A nanobody against a Myxococcota SCO family protein

A valine on a strand of this SCO family protein from Myxococcota lies beneath several side chains of the starting nanobody. Around it are loop and helix prolines and, at the edge of the site, a glutamate. All structures and binding outcomes described here come from computation, and none has been measured.

Target sequence: MSQSESVGAATAPDEDAFARARMPPPEERGNWLRRLFVRYPWHLSAVVGILCITWYGLRNRHIPEPPEVMFQVPAFSLVDQDGAVFSAETMQGDVWIASFFFTSCPSICPRITKAMMELQAKLDEADVPVRLVSFSVDPENDTPEVLKRYANTAGADEQRWRFVTGPRAEMESLVVGGFKTAMDPKEREGSVGMFDIAHTTKLVLIDRDGGVRGYYNTDPEGLDEVFHRSQHVLRAR

Starting nanobody: QVQLQESGGGLVQAGGSLRLSCAASGSDVIFLGMGWYRQAPGKQREFVAISLPTGTTYAGSVKGRFTISRDNAKNTVYLQMNSLEPEDTAVYYCNVAEGKSDYWGQGTQVTVSA

Predicted structure:
Amino acid sequence: MSQSESVGAATAPDEDAFARARMPPPEERGNWLRRLFVRYPWHLSAVVGILCITWYGLRNRHIPEPPEVMFQVPAFSLVDQDGAVFSAETMQGDVWIASFFFTSCPSICPRITKAMMELQAKLDEADVPVRLVSFSVDPENDTPEVLKRYANTAGADEQRWRFVTGPRAEMESLVVGGFKTAMDPKEREGSVGMFDIAHTTKLVLIDRDGGVRGYYNTDPEGLDEVFHRSQHVLRAR
Amino acid sequence: QVQLQESGGGLVQAGGSLRLSCAASGSDVIFLGMGWYRQAPGKQREFVAISLPTGTTYAGSVKGRFTISRDNAKNTVYLQMNSLEPEDTAVYYCNVAEGKSDYWGQGTQVTVSA
């Protein structure tokens, strides 16, 4: 009789108890699956049912489509905080989020900058290749040198986050004509000043082709939304 | 291949003037940006001025003293430097930018003596 890993019965003589308690043969070991089905049929059915429902729900989850393109950012030529040319071509192929600010702004712009810092941290942690751009709406005072110091104070990653200035007329044309105000479009139809845009706390999501995909608030809910929507736009090609 | 040739550097006394020139050769394109950078000993290269199609931008430290201009027919950018200070002492580099590419000159030394 081949020795097995069986365990003996308590009431029988040692030899019989040992023989009865010994580990079942390999063939019986395979049968434990069948015994589970017989012993716990309704529990296993419930588990399988829950798994099927969960799998069906996950399989049928609809990944939200990216926001629709609202309009195109026009061609422009400006400079970044290093004095390098910053144009629509600079951002070609990148998904990016724009903000509007100026360095001498006492209250609203610190909140916008803080929101962009938080967004940078979220993008860095998740390794999401979305870029950040902050346009100065006071470009005559916000020289590249001033913006460089501002960027350093904000802890900006220069690979991810650029600060942009340039000729006032070009900046005004881009900000007013290109990015259009979204605070109250009906009441501001046909007229958008740079200070009106600078007083908005909204961020702008732009796709790889320069398509504006939406405007987002700088509160925690808005930052979470733009963070996820930017990833949807990344996947949209 | 685009090549840049700077000229006009030299030694000048404080309060004096110099005019830098940079000619781009080997290209028929009109550049989006033509400008100047400088690097003082032991410092990082810094922006000085740039000419864009719609206007000019200056570093705060040179605004009002330096004037940039360009001649698109010659693909040449100029930097008129007035009221020079010893802090303006640096190697001045020409930079021109088109679309996806930018090009750098070899640099020209500007030295402003007290």

Residues are numbered sequentially along each chain, without an antibody numbering scheme. The valine is target V79. From the binder's CDR2, I50, L52 and T57 rest against it, while T54 hydrogen-bonds to target E170. In the binder's framework, Y37 hydrogen-bonds to the backbone of target G83 and A84, and F47 lies against target G83 and P144. Each variant is made from the working design, the best so far, and compared with it.

Against the starting design, the CDR1 variant L32Y is predicted to lose on affinity. The leucine only grazes target S77, and with tyrosine the binder has no reliable placement. The aromatic ring may be too bulky for this edge of the site. Leucine stays.

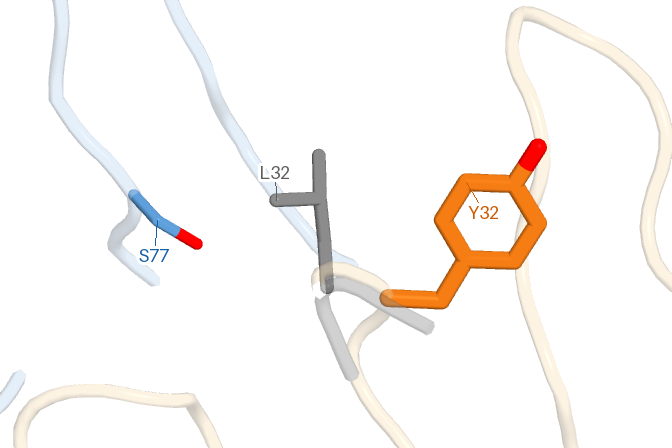
L32Y overlaid on the earlier pose near target S77, with the old side chain gray, the new one orange and target residues blue. Only one of the repeated predictions is pictured each time, with dashes for its possible hydrogen bonds; the text counts only contacts that most of the models share.

With G33M, also in CDR1, the binder is expected to bind less readily. The glycine lightly brushes target V85, whereas the methionine variant has no dependable pose. Glycine has no side chain, so a long one may find no room here. The mutation is dropped.

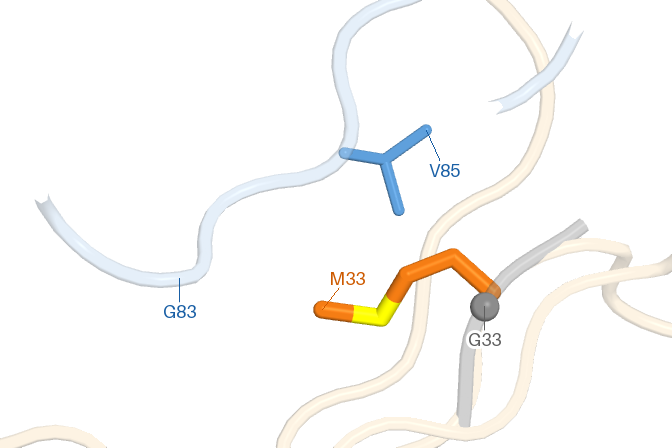
G33M overlaid on the earlier pose, beside target G83 and V85.

Consider D102S in CDR3. It hurts predicted binding. The aspartate has no lasting contact with the target, yet the serine variant cannot be placed with confidence. The contacts do not explain this result, and the starting design stands.

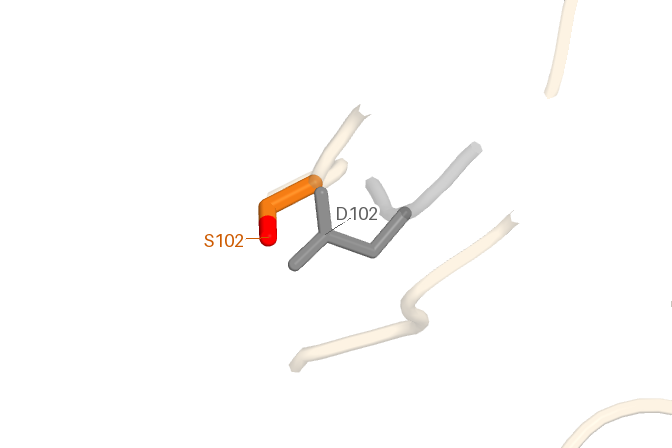
D102S overlaid on the earlier pose, with no target residue near enough to draw.

The T54R/E98I variant wins on predicted affinity. In CDR2, arginine replaces the threonine's hydrogen bond to target E170 with a salt bridge, a natural pairing of opposite charges. CDR3 position 98 makes no steady contact as either residue. Elsewhere, binder P53 now meets target S77, and binder K100 meets target E89. The salt bridge is a plausible cause, but this comparison cannot separate the mutations. Both enter the working design.

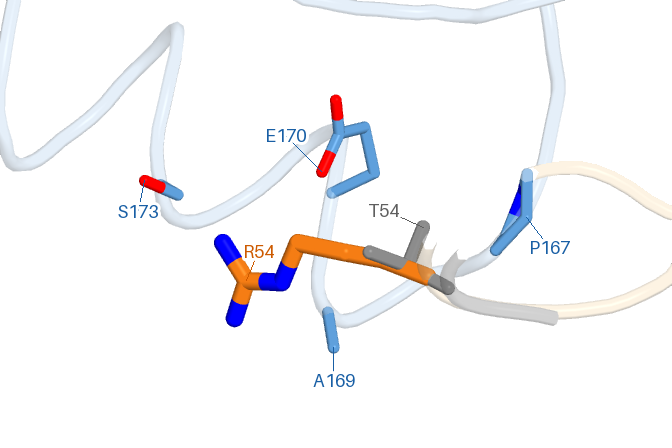
T54R with target P167, A169, E170 and S173.

With P53L in CDR2, the binder is modelled to bind more readily. Leucine lies against target S77, just as proline did, so the contacts offer no clear explanation. Removing the proline ring may let the loop settle more comfortably. L53 is carried forward.

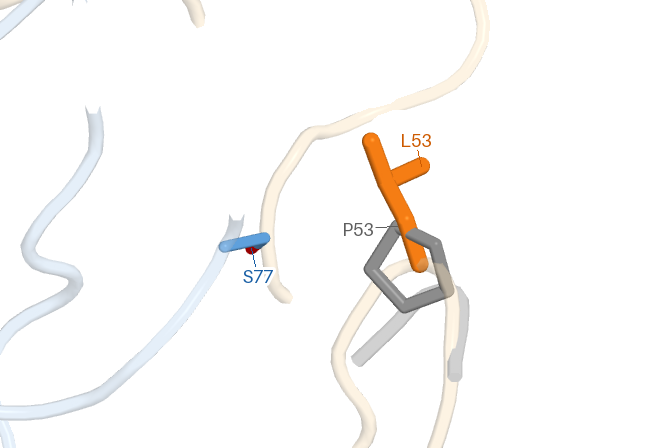
P53L beside target S77.

Next comes G33E/L53I, which greatly hurts predicted binding. The glycine by target V85 and the leucine on target S77 are both replaced, and no trustworthy pose emerges. A charge beside valine could be costly, as could a side chain that branches closer to the CDR2 backbone. Neither is isolated, and neither is kept.

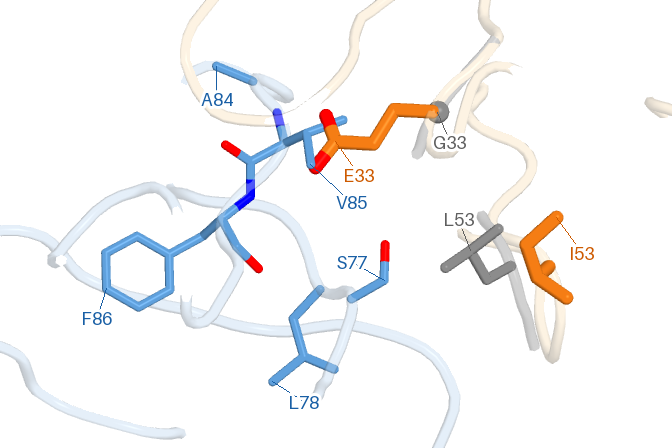
G33E/L53I overlaid on the earlier pose, with target S77, L78, A84, V85 and F86.

Against the working design, the CDR2 variant T57L wins on computed affinity. Leucine keeps the threonine's contacts with target V79 and P144 and also reaches G166. This largely nonpolar patch probably suits a hydrocarbon side chain better than a hydroxyl. The gain comes despite lost hydrogen bonds from the backbone of binder G60 to target E145 and from binder K63 to the backbone of target E140. L57 is adopted.

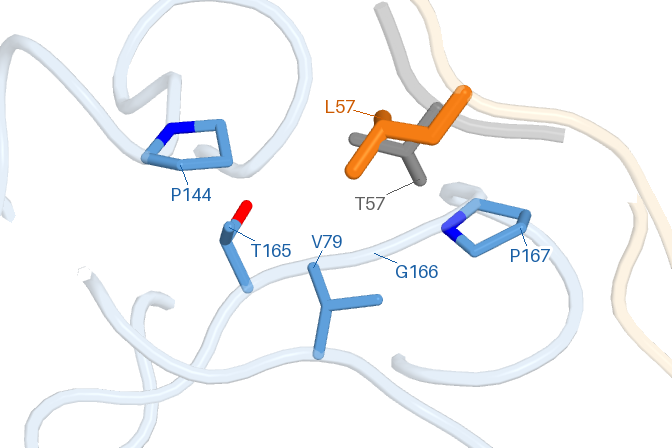
T57L among target V79, P144, T165, G166 and P167.

With G33K/L57T, the binder is predicted to bind far less readily, and its placement becomes uncertain. Threonine undoes the leucine's fit against target V79, P144 and G166, while lysine puts a long, charged chain near target V85. Earlier designs held a pose with T57, which casts suspicion on the lysine without proving the case. Both are discarded.

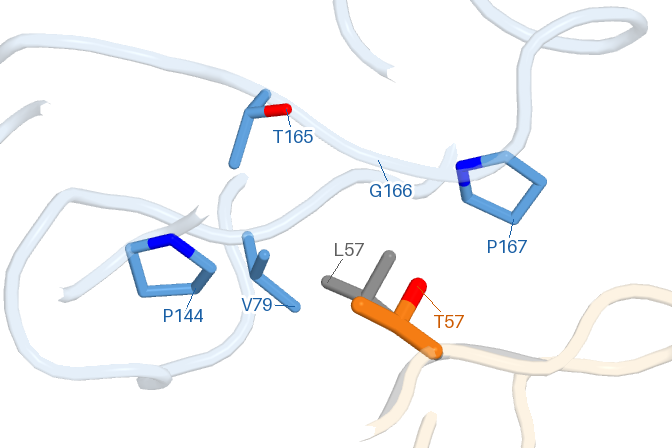
The L57T mutation overlaid on the earlier pose, with target V79, P144, T165, G166 and P167.

Now take R54S. It sharply weakens predicted binding. Serine still touches target E170 and adds a hydrogen bond to the backbone of target S77, but the salt bridge is gone. Binder K100 also leaves target E89 and pairs with target D94. The new interactions apparently fail to compensate, which suggests that the long, positive side chain at 54 matters. Arginine remains.

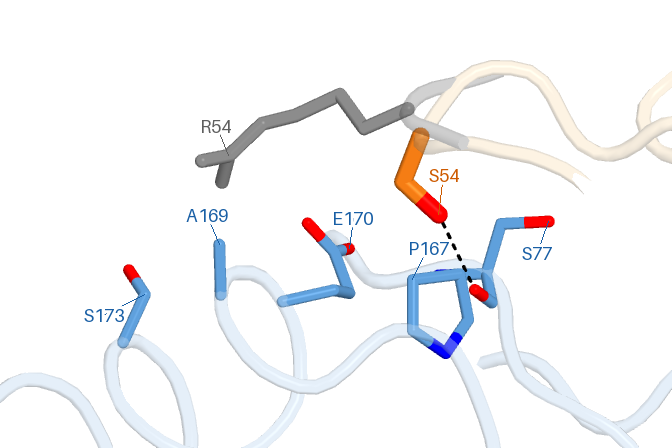
R54S with target S77, P167, A169, E170 and S173.

The CDR2 variant L52R loses heavily on predicted affinity. Leucine nestles among target S77, L78, V79 and P167, while the arginine variant finds no convincing pose. Burying a charge on this mostly hydrophobic surface is the likely penalty. L52 is retained.

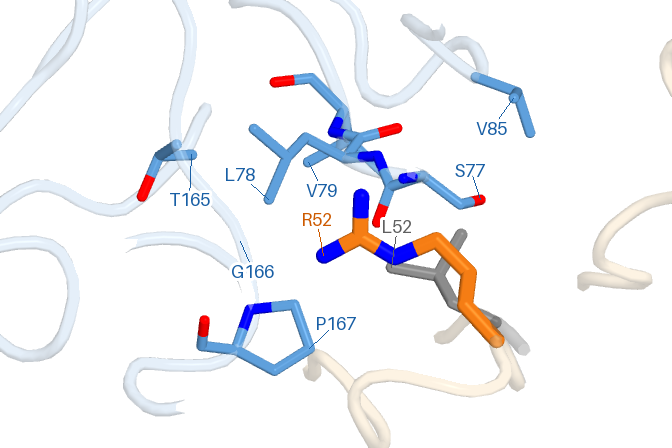
L52R overlaid on the earlier pose, with target S77, L78, V79, V85, T165, G166 and P167.

With I50Y/R54I, the binder is expected to bind much less readily. It gives up both the isoleucine on target V79 and the arginine paired with target E170, and no reliable complex results. Isoleucine at 54 cannot form a salt bridge, and tyrosine may crowd the valine, though their shares are unknown. The working design is unchanged.

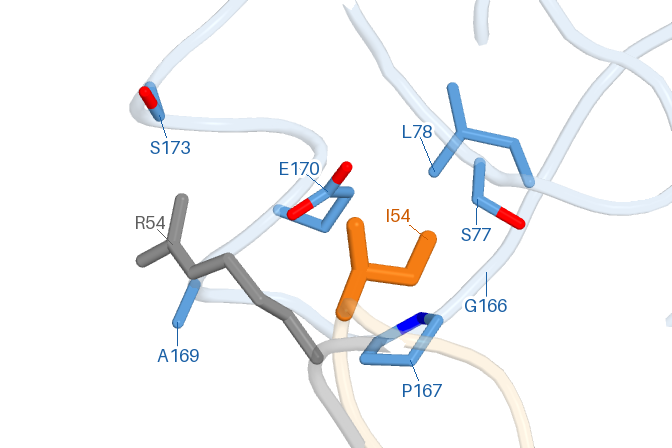
The R54I mutation overlaid on the earlier pose, with target S77, L78, G166, P167, A169, E170 and S173.

Consider G55M/A97F, which does great harm to modelled binding. CDR2 G55 skims target P167, and CDR3 A97 sits against target V85. With both enlarged, the binder's position is unresolved. Crowding at either place could be responsible, and the small residues stay.

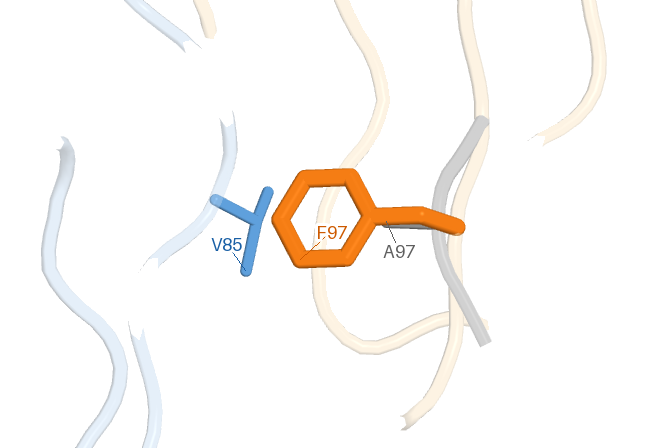
The A97F mutation overlaid on the earlier pose, beside target V85.

Against the working design, L57V/D102S wins on predicted affinity. Valine keeps the contacts with target V79, P144 and G166 and adds P167, while binder L32 now rests on target V85. Position 102 still has no steady partner. Since D102S alone fared worse earlier, the compact, nonpolar valine is the likelier contributor, although it is not tested separately. Both are kept.

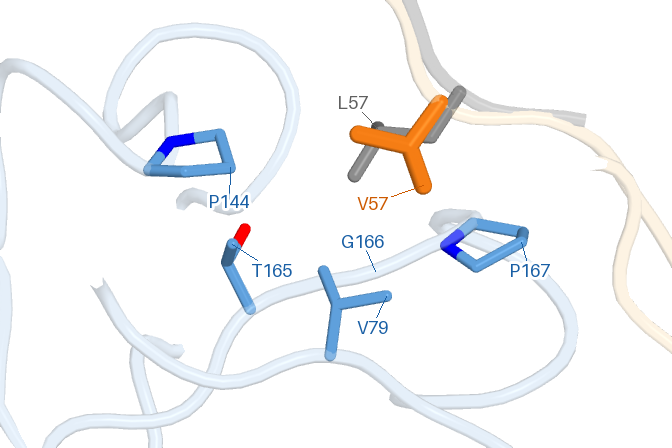
The L57V mutation among target V79, P144, T165, G166 and P167.

With G33S/I50D, the binder is computed to bind far less readily and has no secure placement. Aspartate puts a charge where isoleucine covered target V79, and serine adds a side chain near target V85. Either could disturb the nonpolar fit, and neither is adopted.

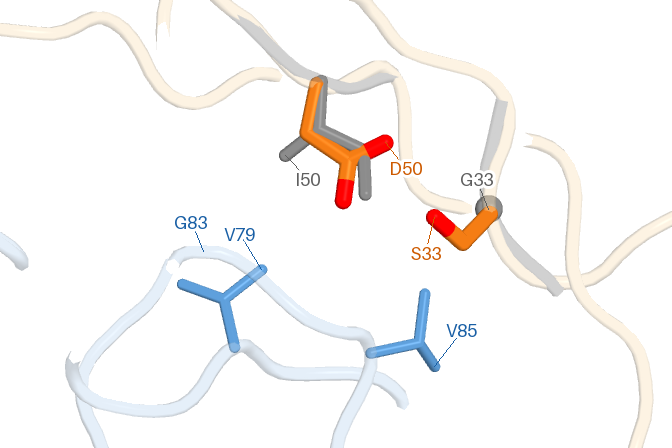
G33S/I50D overlaid on the earlier pose, with target V79, G83 and V85.

Turn to L32K/I50R. It severely hurts predicted binding. L32 had rested on target V85, its backbone hydrogen-bonded to target S77, and I50 had covered target V79. The variant gives no credible pose, perhaps because both mutations bring charge to a valine. The pair is rejected.

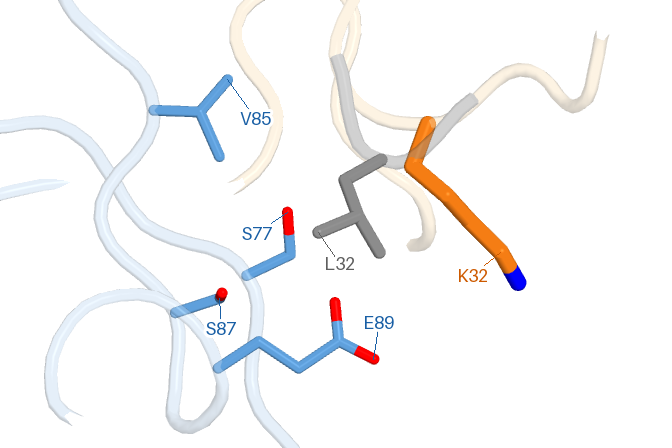
The L32K mutation overlaid on the earlier pose, with target S77, V85, S87 and E89.

The best design overall carries P53L/T54R/T57V/E98I/D102S. It is predicted to bind far better than the start, and its interface is modelled with confidence.

Final nanobody: QVQLQESGGGLVQAGGSLRLSCAASGSDVIFLGMGWYRQAPGKQREFVAISLLRGTVYAGSVKGRFTISRDNAKNTVYLQMNSLEPEDTAVYYCNVAIGKSSYWGQGTQVTVSA

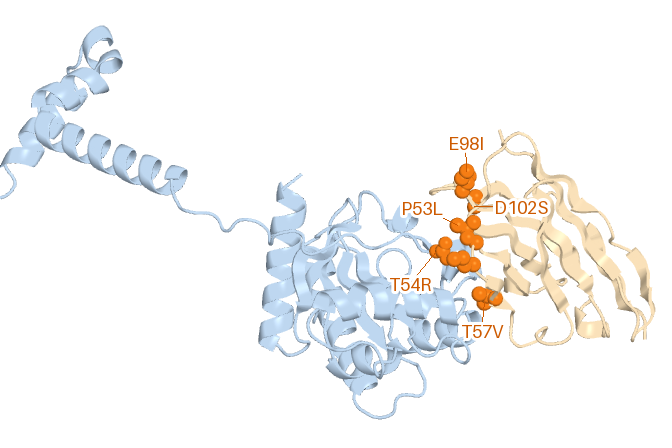
The final complex, with the target pale blue, the binder pale orange and the side chains that differ from the start as orange spheres.

For this target, the predictions favor aliphatic side chains at binder positions 50, 52 and 57, covering target V79 and the nearby P144 and P167. At the rim they favor arginine at 54 to pair with target E170, and leucine over proline at 53. Binder L32 and A97 cover target V85, framework Y37 and F47 meet target G83, and binder K100 reaches target E89 and Q92, although Y37, F47 and K100 are never varied.

The predictions argue against replacing binder G33, giving up the arginine at 54, or placing tyrosine at 32 or arginine at 52. On the weaker evidence of paired mutations, they also discourage charge at 32 and 50 and added bulk at 50, 55 and 97. The favored binder has a snug, nonpolar center and a complementary charge at its edge.